A phenylalanine projects from a short helix in this target, a phage tail assembly protein from Shinella (possibly just one domain of it), and a 94-residue helical minibinder gathers around the ring.

Target: MATETIAFSRKVEYGDQTFTAITLREMEAGDYFDAAALVRENASRAELEAQVAAICADVPFALIRKLRPADIVKVSRWYDRQWEGEKSEGDGDDVEDPSTAGAAGQPS

Starting binder: SELTPEELRRELRRRMRRLLDALEEIDRQPDLSVDEVQSKVAREVRKSGAIELIKEVREAARENGDEDLARLLREELNRFFSAFKRILERHARQ

The predicted pose of the binder on its target:
């Protein structure tokens, strides 16, 4: 399973521990549902992203909440990459139909 | 929950099918940003009661050693997640 390590721009102290990085495993479908169950009802997208990241890194949610903005951006980019599909065979049906050359929305 | 294992299987399939239908309805709105799709899907998931049902199914599968129920749960979640990823990727290209 693929992992990604995010090195923090500055070390973060949480409890008696000091963190300089987190290692995030690839997000799975269950992680999304688990995060949704843990966040408050009106949680922002950023709160949901942080909860997913905490699950995938096996760290406290509160640690993610203490990251500097520059490091939160790294987490947000990791989160966005979890939703990008990797279809090495070129999107299946869309590859066989060149209609995308004229209209960007056709292959969707 | 008071649901029998057979009722849990039926409710899981029904609930997840409804979520897939909701995904398709959201996908038909091509002007939505990735953020808007994410927000709408999260709202549908919370409204559906799927989170609570998933917990019940996991517990029942673990307590009874029901490997078929556990497999069904994984398959349903993966089907939803794959569809969700595909929709997000499509809207991200806009």
């Amino acid at each position: 399973m693929a992992t990604e390590t995010i090195a923090f721009s500055r070390k973060v102290e949480y409890g008696d521990q000091t963190f300089t990085a987190i290692t995030l495993r690839e997000m799975e479908a269950g992680d999304y549902f688990d995060a949704a169950a843990l966040v408050r009802e009106n949680a922002s997208r950023a709160e949901l992203e942080a909860q997913v990241a905490a699950i995938c890194a096996d760290v406290p949610f509160a640690l993610i909440r203490k990251l500097r903005p520059a490091d939160i951006v790294k987490v947000s980019r990791w989160y966005d990459r979890q939703w990008e599909g990797e279809k090495s065979e070129g999107d299946g049906d869309d590859v066989e139909d060149p209609s995308t050359a004229g209209a960007a929305g056709q292959p969707s | 929950s008071e649901l029998t294992p057979e009722e849990l299987r039926r409710e899981l399939r029904r609930r997840m099918r409804r979520l897939l239908d909701a995904l398709e309805e959201i996908d038909r709105q091509p002007d939505l940003s990735v953020d808007e799709v994410q927000s709408k899907v999260a709202r549908e998931v919370r409204k559906s009661g799927a989170i609570e049902l998933i917990k019940e199914v996991r517990e029942a599968a673990r307590e009874n050693g029901d490997e078929d129920l556990a497999r069904l749960l994984r398959e349903e979640l993966n089907r939803f997640f794959s569809a969700f990823k595909r929709i997000l990727e499509r809207h991200a290209r806009q």

All structures and binding outcomes here are computed predictions, with no affinity measurements behind them.

That ring, target F33, initially meets binder L19, V45, I54, L77 and F80. Binder helix 4 also covers target W83, while helix 2 faces target R45. Each variant is made from, and compared with, the reference: the best design so far. Swaps carry forward only when a variant comes out ahead.

## Variant 1

What follows from I51→M/I54→F/K55→R?

Prediction: The variant comes out behind, with no reliable placement on the target. In helix 3, binder I51 rests on target A36 and A37, and I54 on target F33. Larger side chains may crowd these contacts.

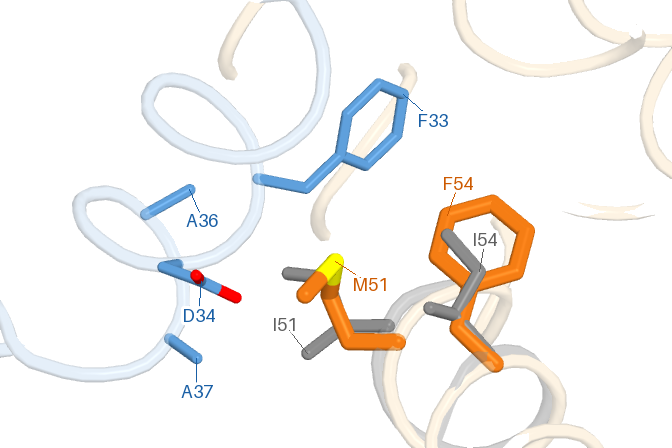
I51→M/I54→F laid onto the reference pose near target F33, A36 and A37, with old side chains gray, new ones orange and target residues blue. In every panel, a dashed line is a polar contact in that particular model; only those that persist from model to model count as bonds in the text.

## Variant 2

How does L77→M/F81→D/E89→K fare?

Prediction: Binding is expected to weaken, and the pose becomes uncertain. Binder F81 lies against target M27, A29 and W83. A carboxylate probably suits that nonpolar patch poorly, though the other swaps may contribute.

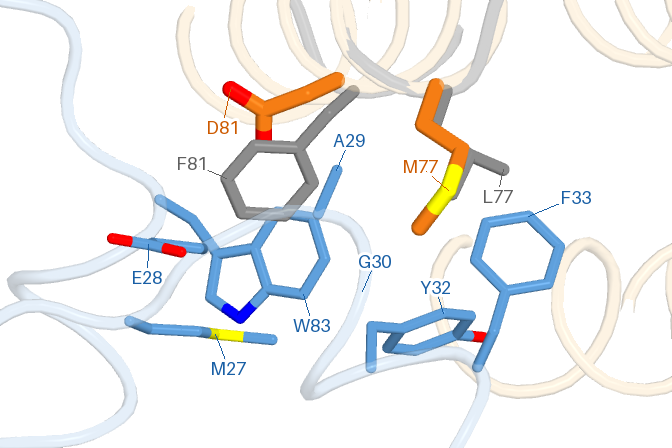
L77→M/F81→D laid onto the reference pose near target M27, F33 and W83.

## Variant 3

What does V45→I do?

Prediction: The two designs finish about level. Isoleucine keeps valine's contact with target F33 and also reaches Y32, so an extra carbon seems to fit without evident benefit.

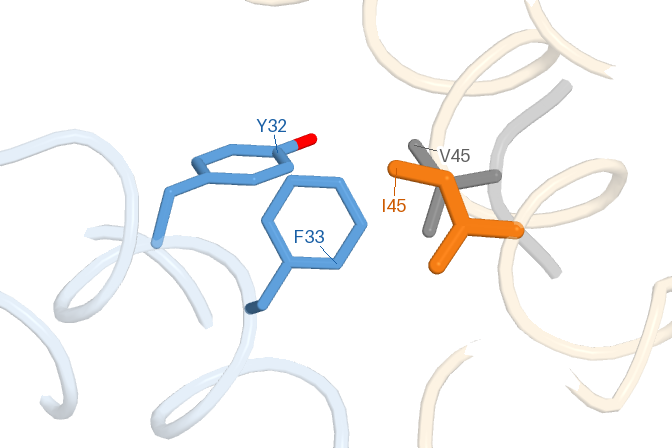
V45→I beside target Y32 and F33.

## Variant 4

Where does Q38→K/L77→Q/L88→Q lead?

Prediction: This variant comes out far ahead and becomes the reference. Binder K38 gives up glutamine's contacts with target Y79 and W83 and forms a salt bridge to target D80, despite lying near the like-charged R45. Binder Q77 and Q88 still lean on target F33 and W83, respectively. The new charge pair may help, but the binder also shifts position, and no swap is isolated.

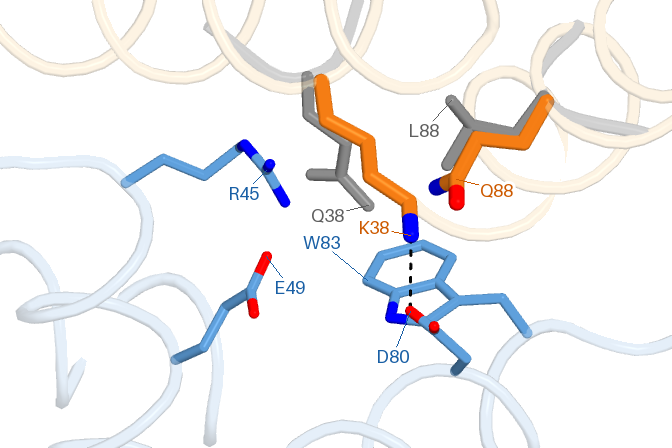
Q38→K/L88→Q near target R45, D80 and W83, with the old binder laid onto the new pose.

## Variant 5

What about D35→S/R46→L/F81→R?

Prediction: Modelled binding is far weaker, and no convincing complex forms. In the reference, binder D35 pairs with target R45, R46 hydrogen-bonds to the backbone of target A43, and F81 covers its nonpolar patch. A charge at 81 is again a plausible culprit.

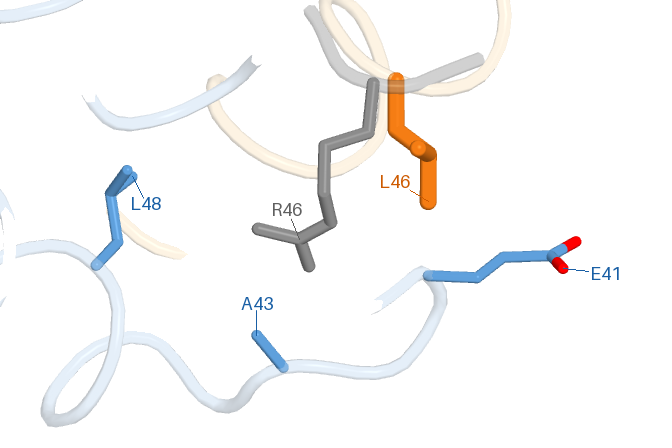
R46→L laid onto the reference pose near target E41, A43 and L48.

## Variant 6

How does V45→L/N78→S compare?

Prediction: It falls far behind, without a dependable pose. Binder V45 now sits against target Y32 and F33, whereas N78 only grazes target A29. Isoleucine is tolerated at 45 in the earlier pose, so leucine's different branching may be the trouble, but the contacts cannot settle this.

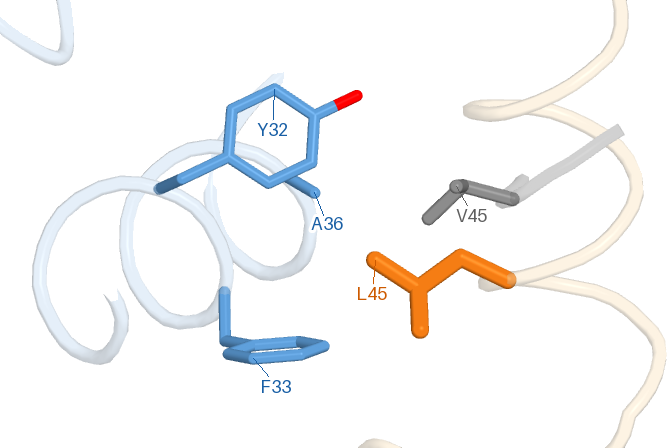
V45→L beside target Y32, F33 and A36.

## Variant 7

What comes of D35→E/N78→L?

Prediction: Computed binding is weaker. Binder E35 keeps the salt bridge to target R45 but no longer nestles against it, perhaps because of its extra length. Position 78 still only brushes target A29.

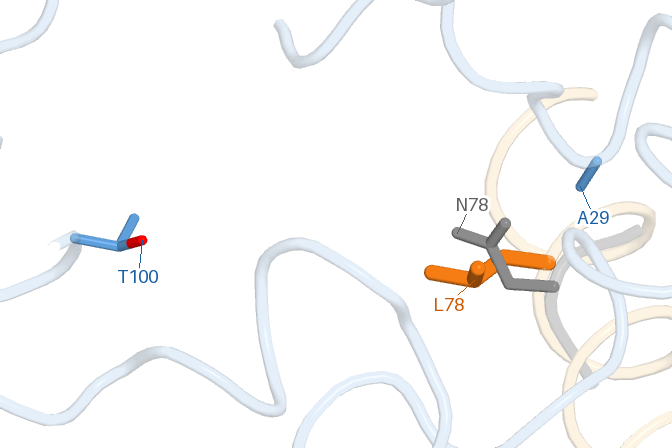
N78→L near target A29 and T100.

## Variant 8

What happens with K55→R/F84→D?

Prediction: The variant lands far behind and cannot be placed with confidence. Binder K55 scarcely reaches the target, but F84 lies against target Y32 and W83. Replacing that ring with a small charged group is the likelier cause.

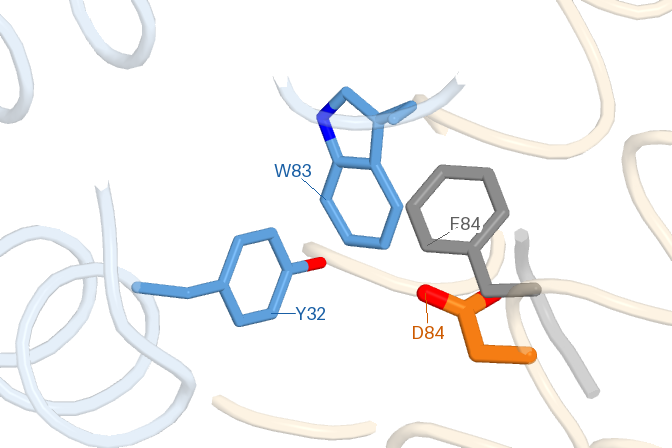
F84→D beside target Y32 and W83.

## Variant 9

How does A42→F fare?

Prediction: Expected binding is far stronger, making this the reference. The alanine in binder helix 2 hardly reaches target Y32 and L48, while phenylalanine settles against target A36, R45 and L48. This lone swap earns the credit, probably by filling vacant space and burying nonpolar surface.

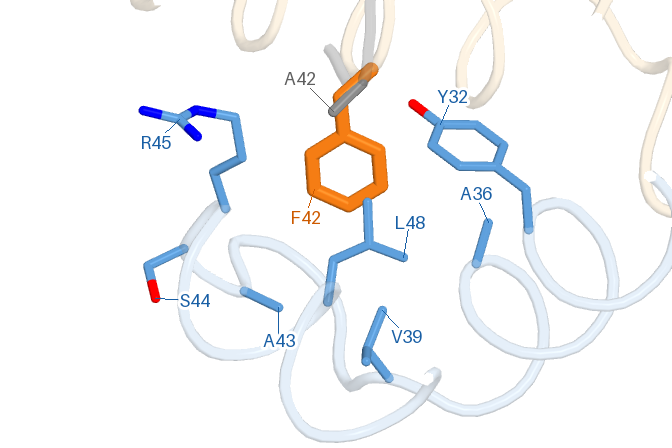
A42→F among target Y32, A36, R45 and L48.

## Variant 10

Where does F42→A/Q77→L/K85→R land?

Prediction: It comes out far behind. Alanine gives up the ring's contacts, the binder moves, and binder M16 loses touch with target F33. New hydrogen bonds from binder R85 to the backbone of target W83 and A101 apparently cannot compensate.

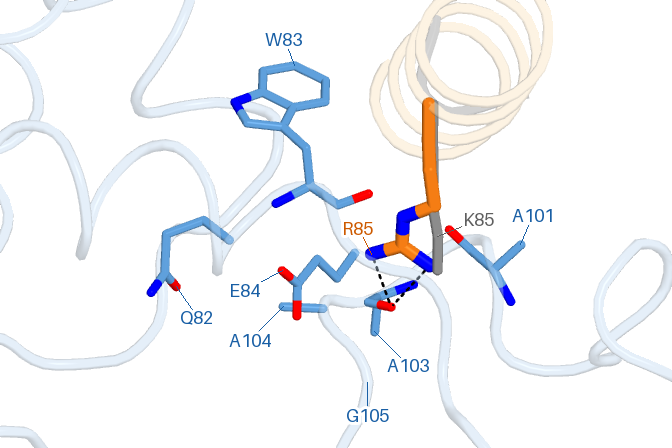
K85→R near target W83, E84 and A101, with the old binder laid onto the new pose.

## Variant 11

What does I54→F/Q88→N bring?

Prediction: Modelled binding is much weaker. Binder F54 still touches target F33, and N88 target W83, but binder M16 and L19 both lose F33. The bulkier ring may displace its neighbours, which would also fit variant 1.

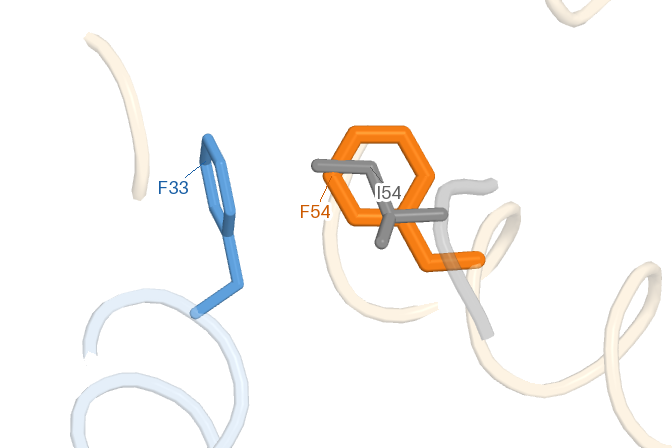
I54→F beside target F33.

## Variant 12

And M16→H/Q77→T?

Prediction: This pair finishes far behind. Binder T77 keeps contact with target F33, but H16, in helix 1, loses methionine's hold on it. A flexible, nonpolar chain may reach the ring more easily than histidine, though neither swap is tested alone.

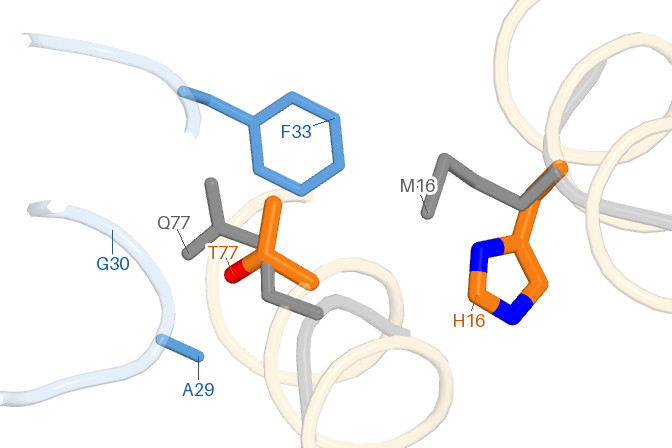
M16→H/Q77→T near target A29, G30 and F33.

## Variant 13

How does D35→S/F80→W compare?

Prediction: It comes out ahead and takes over as the reference. Binder S35 trades a salt bridge with target R45 for a hydrogen bond. Binder W80 retains target Y32 and F33 and adds W83, while binder E89 gains a hydrogen bond to the backbone of target G85. Spanning the aromatic cluster may outweigh contacts lost by binder F42 and R46, although serine could share the credit.

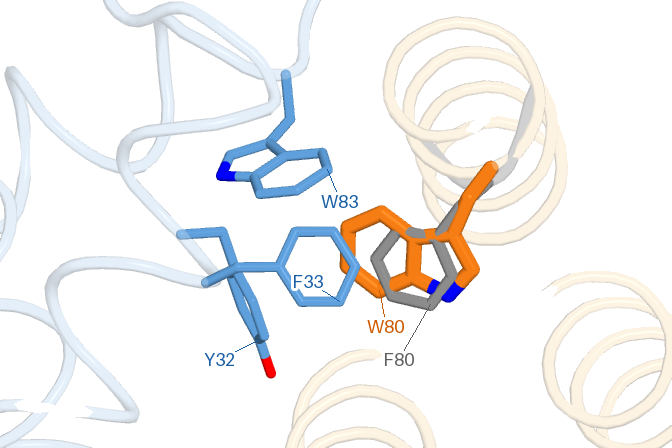
F80→W among target Y32, F33 and W83.

## Variant 14

What follows from S39→D/I51→A/E52→K?

Prediction: Expected binding is essentially unchanged. Binder D39 turns a hydrogen bond with target R45 into a salt bridge, A51 still meets target A36 and A37, and position 52 stays clear of the target. The effects may be small or may cancel.

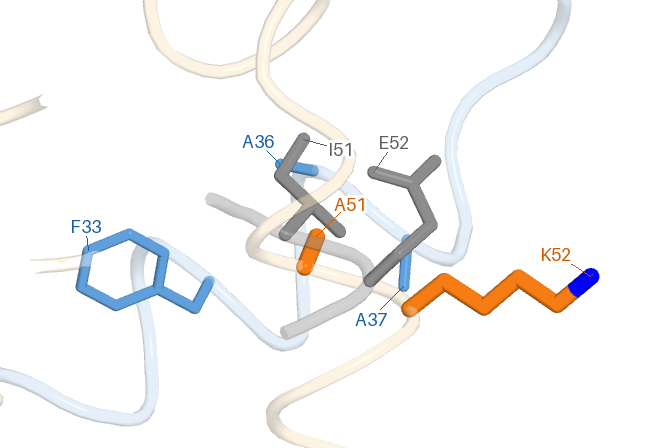
I51→A/E52→K with target F33, A36 and A37.

## Variant 15

What about R46→V/I51→V?

Prediction: The result is roughly a tie. Binder V46 loses arginine's hydrogen bond to the backbone of target E41, suggesting that bond is dispensable. Binder V51 still covers target A36 and A37.

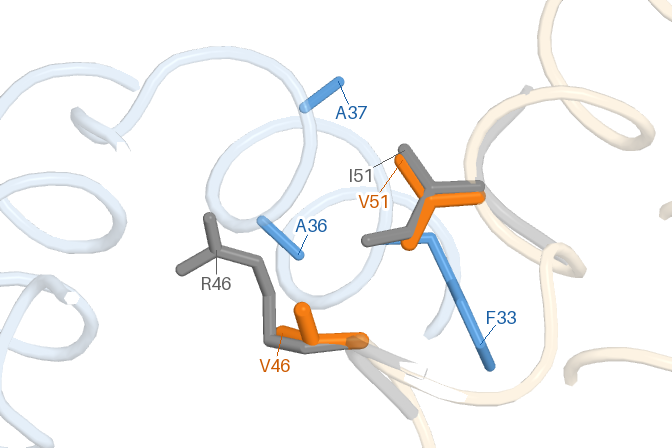
R46→V/I51→V with target F33, A36 and A37, the old binder laid onto the new pose.

## Variant 16

Where does L19→E/F42→I/R46→D lead?

Prediction: Computed binding is far weaker, with no trustworthy pose. In the reference, binder L19 touches target F33, and F42 lies along target S44, R45 and L48. Putting a charge beside F33 and removing the ring at 42 could both hurt, and binder D46 might repel target E41.

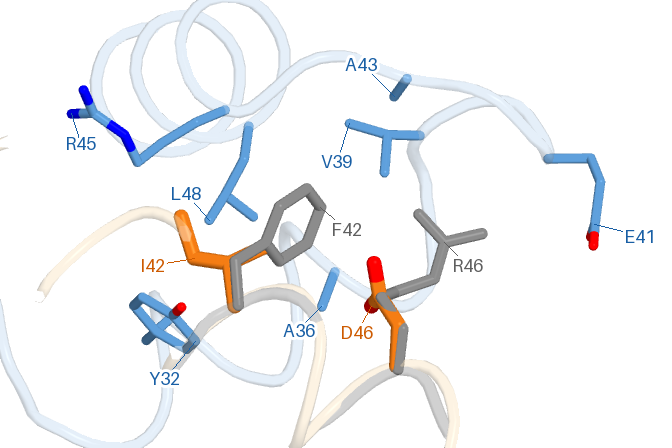
F42→I/R46→D laid onto the reference pose near target E41, R45 and L48.

## Variant 17

What happens with W80→F/Q88→L?

Prediction: The variant comes out behind. Binder L88 still meets target W83, but F80 falls short of it, and binder E89 loses its hydrogen bond to target G85. This mirrors variant 13 and supports tryptophan at 80, again without isolating it.

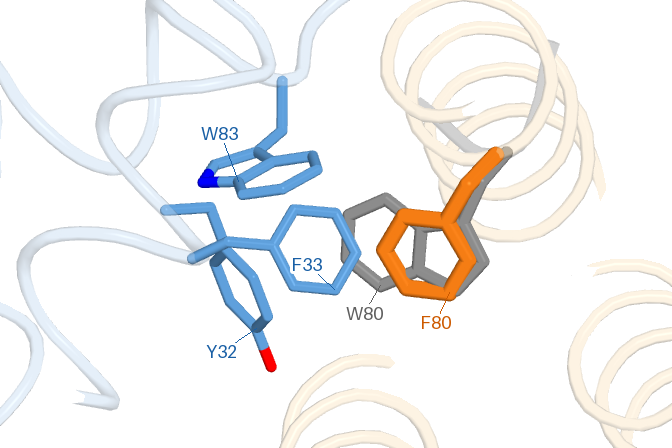
W80→F beside target Y32, F33 and W83.

## Variant 18

What does S82→R do?

Prediction: It stays about level with the reference. Neither side chain makes lasting contact with the target. Binder W80 loses touch with target W83 at no clear cost, so that contact alone may not explain variants 13 and 17.

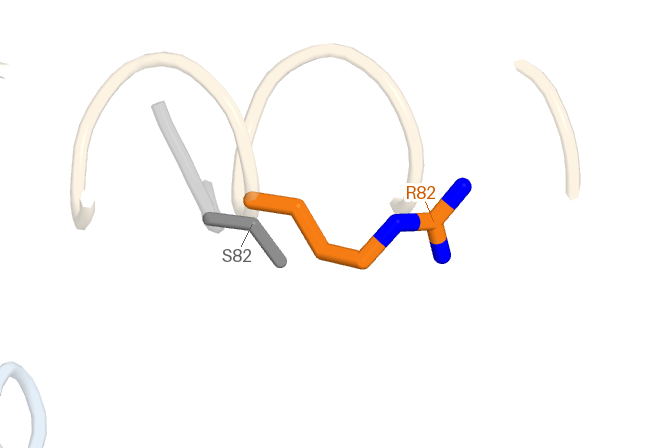
S82→R, with no target residue close enough to draw.

## What the predictions favor

Variant 13 is the best overall, far ahead of the start in the prediction and with a confidently modelled interface. It carries D35→S/Q38→K/A42→F/L77→Q/F80→W/L88→Q.

Final binder: SELTPEELRRELRRRMRRLLDALEEIDRQPDLSVSEVKSKVFREVRKSGAIELIKEVREAARENGDEDLARLLREEQNRWFSAFKRIQERHARQ

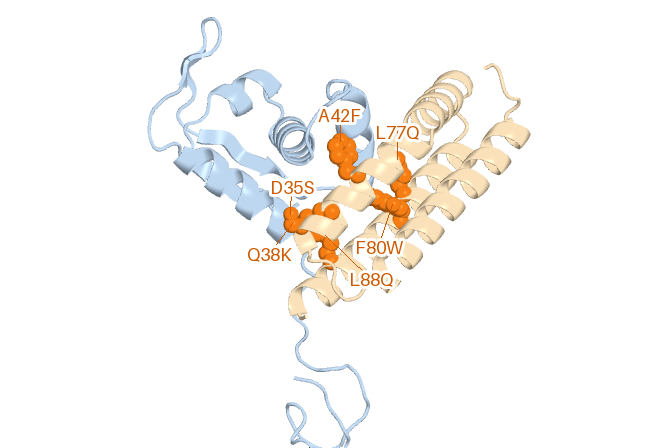
The final complex, with the target pale blue, the binder pale orange and side chains changed from the start as orange spheres.

The predictions favor a close-fitting, mostly nonpolar collar around target F33, built from binder M16, L19, V45 and I54, with aromatic binder W80, F81 and F84 covering target Y32 and W83. The clearest single lesson is phenylalanine at binder 42, against target R45 and L48.

Polar residues complete the interface. Binder K38, pairing with target D80, is favored together with glutamines at 77 and 88, and binder S35 and S39 hydrogen-bond to target R45. Binder positions 46, 51 and 82 allow some variation.

The predictions discourage charges at binder 19, 81 and 84, phenylalanine at 54, leucine at 45, histidine at 16 and smaller side chains at 42, although most of these warnings rest on swaps made in combination.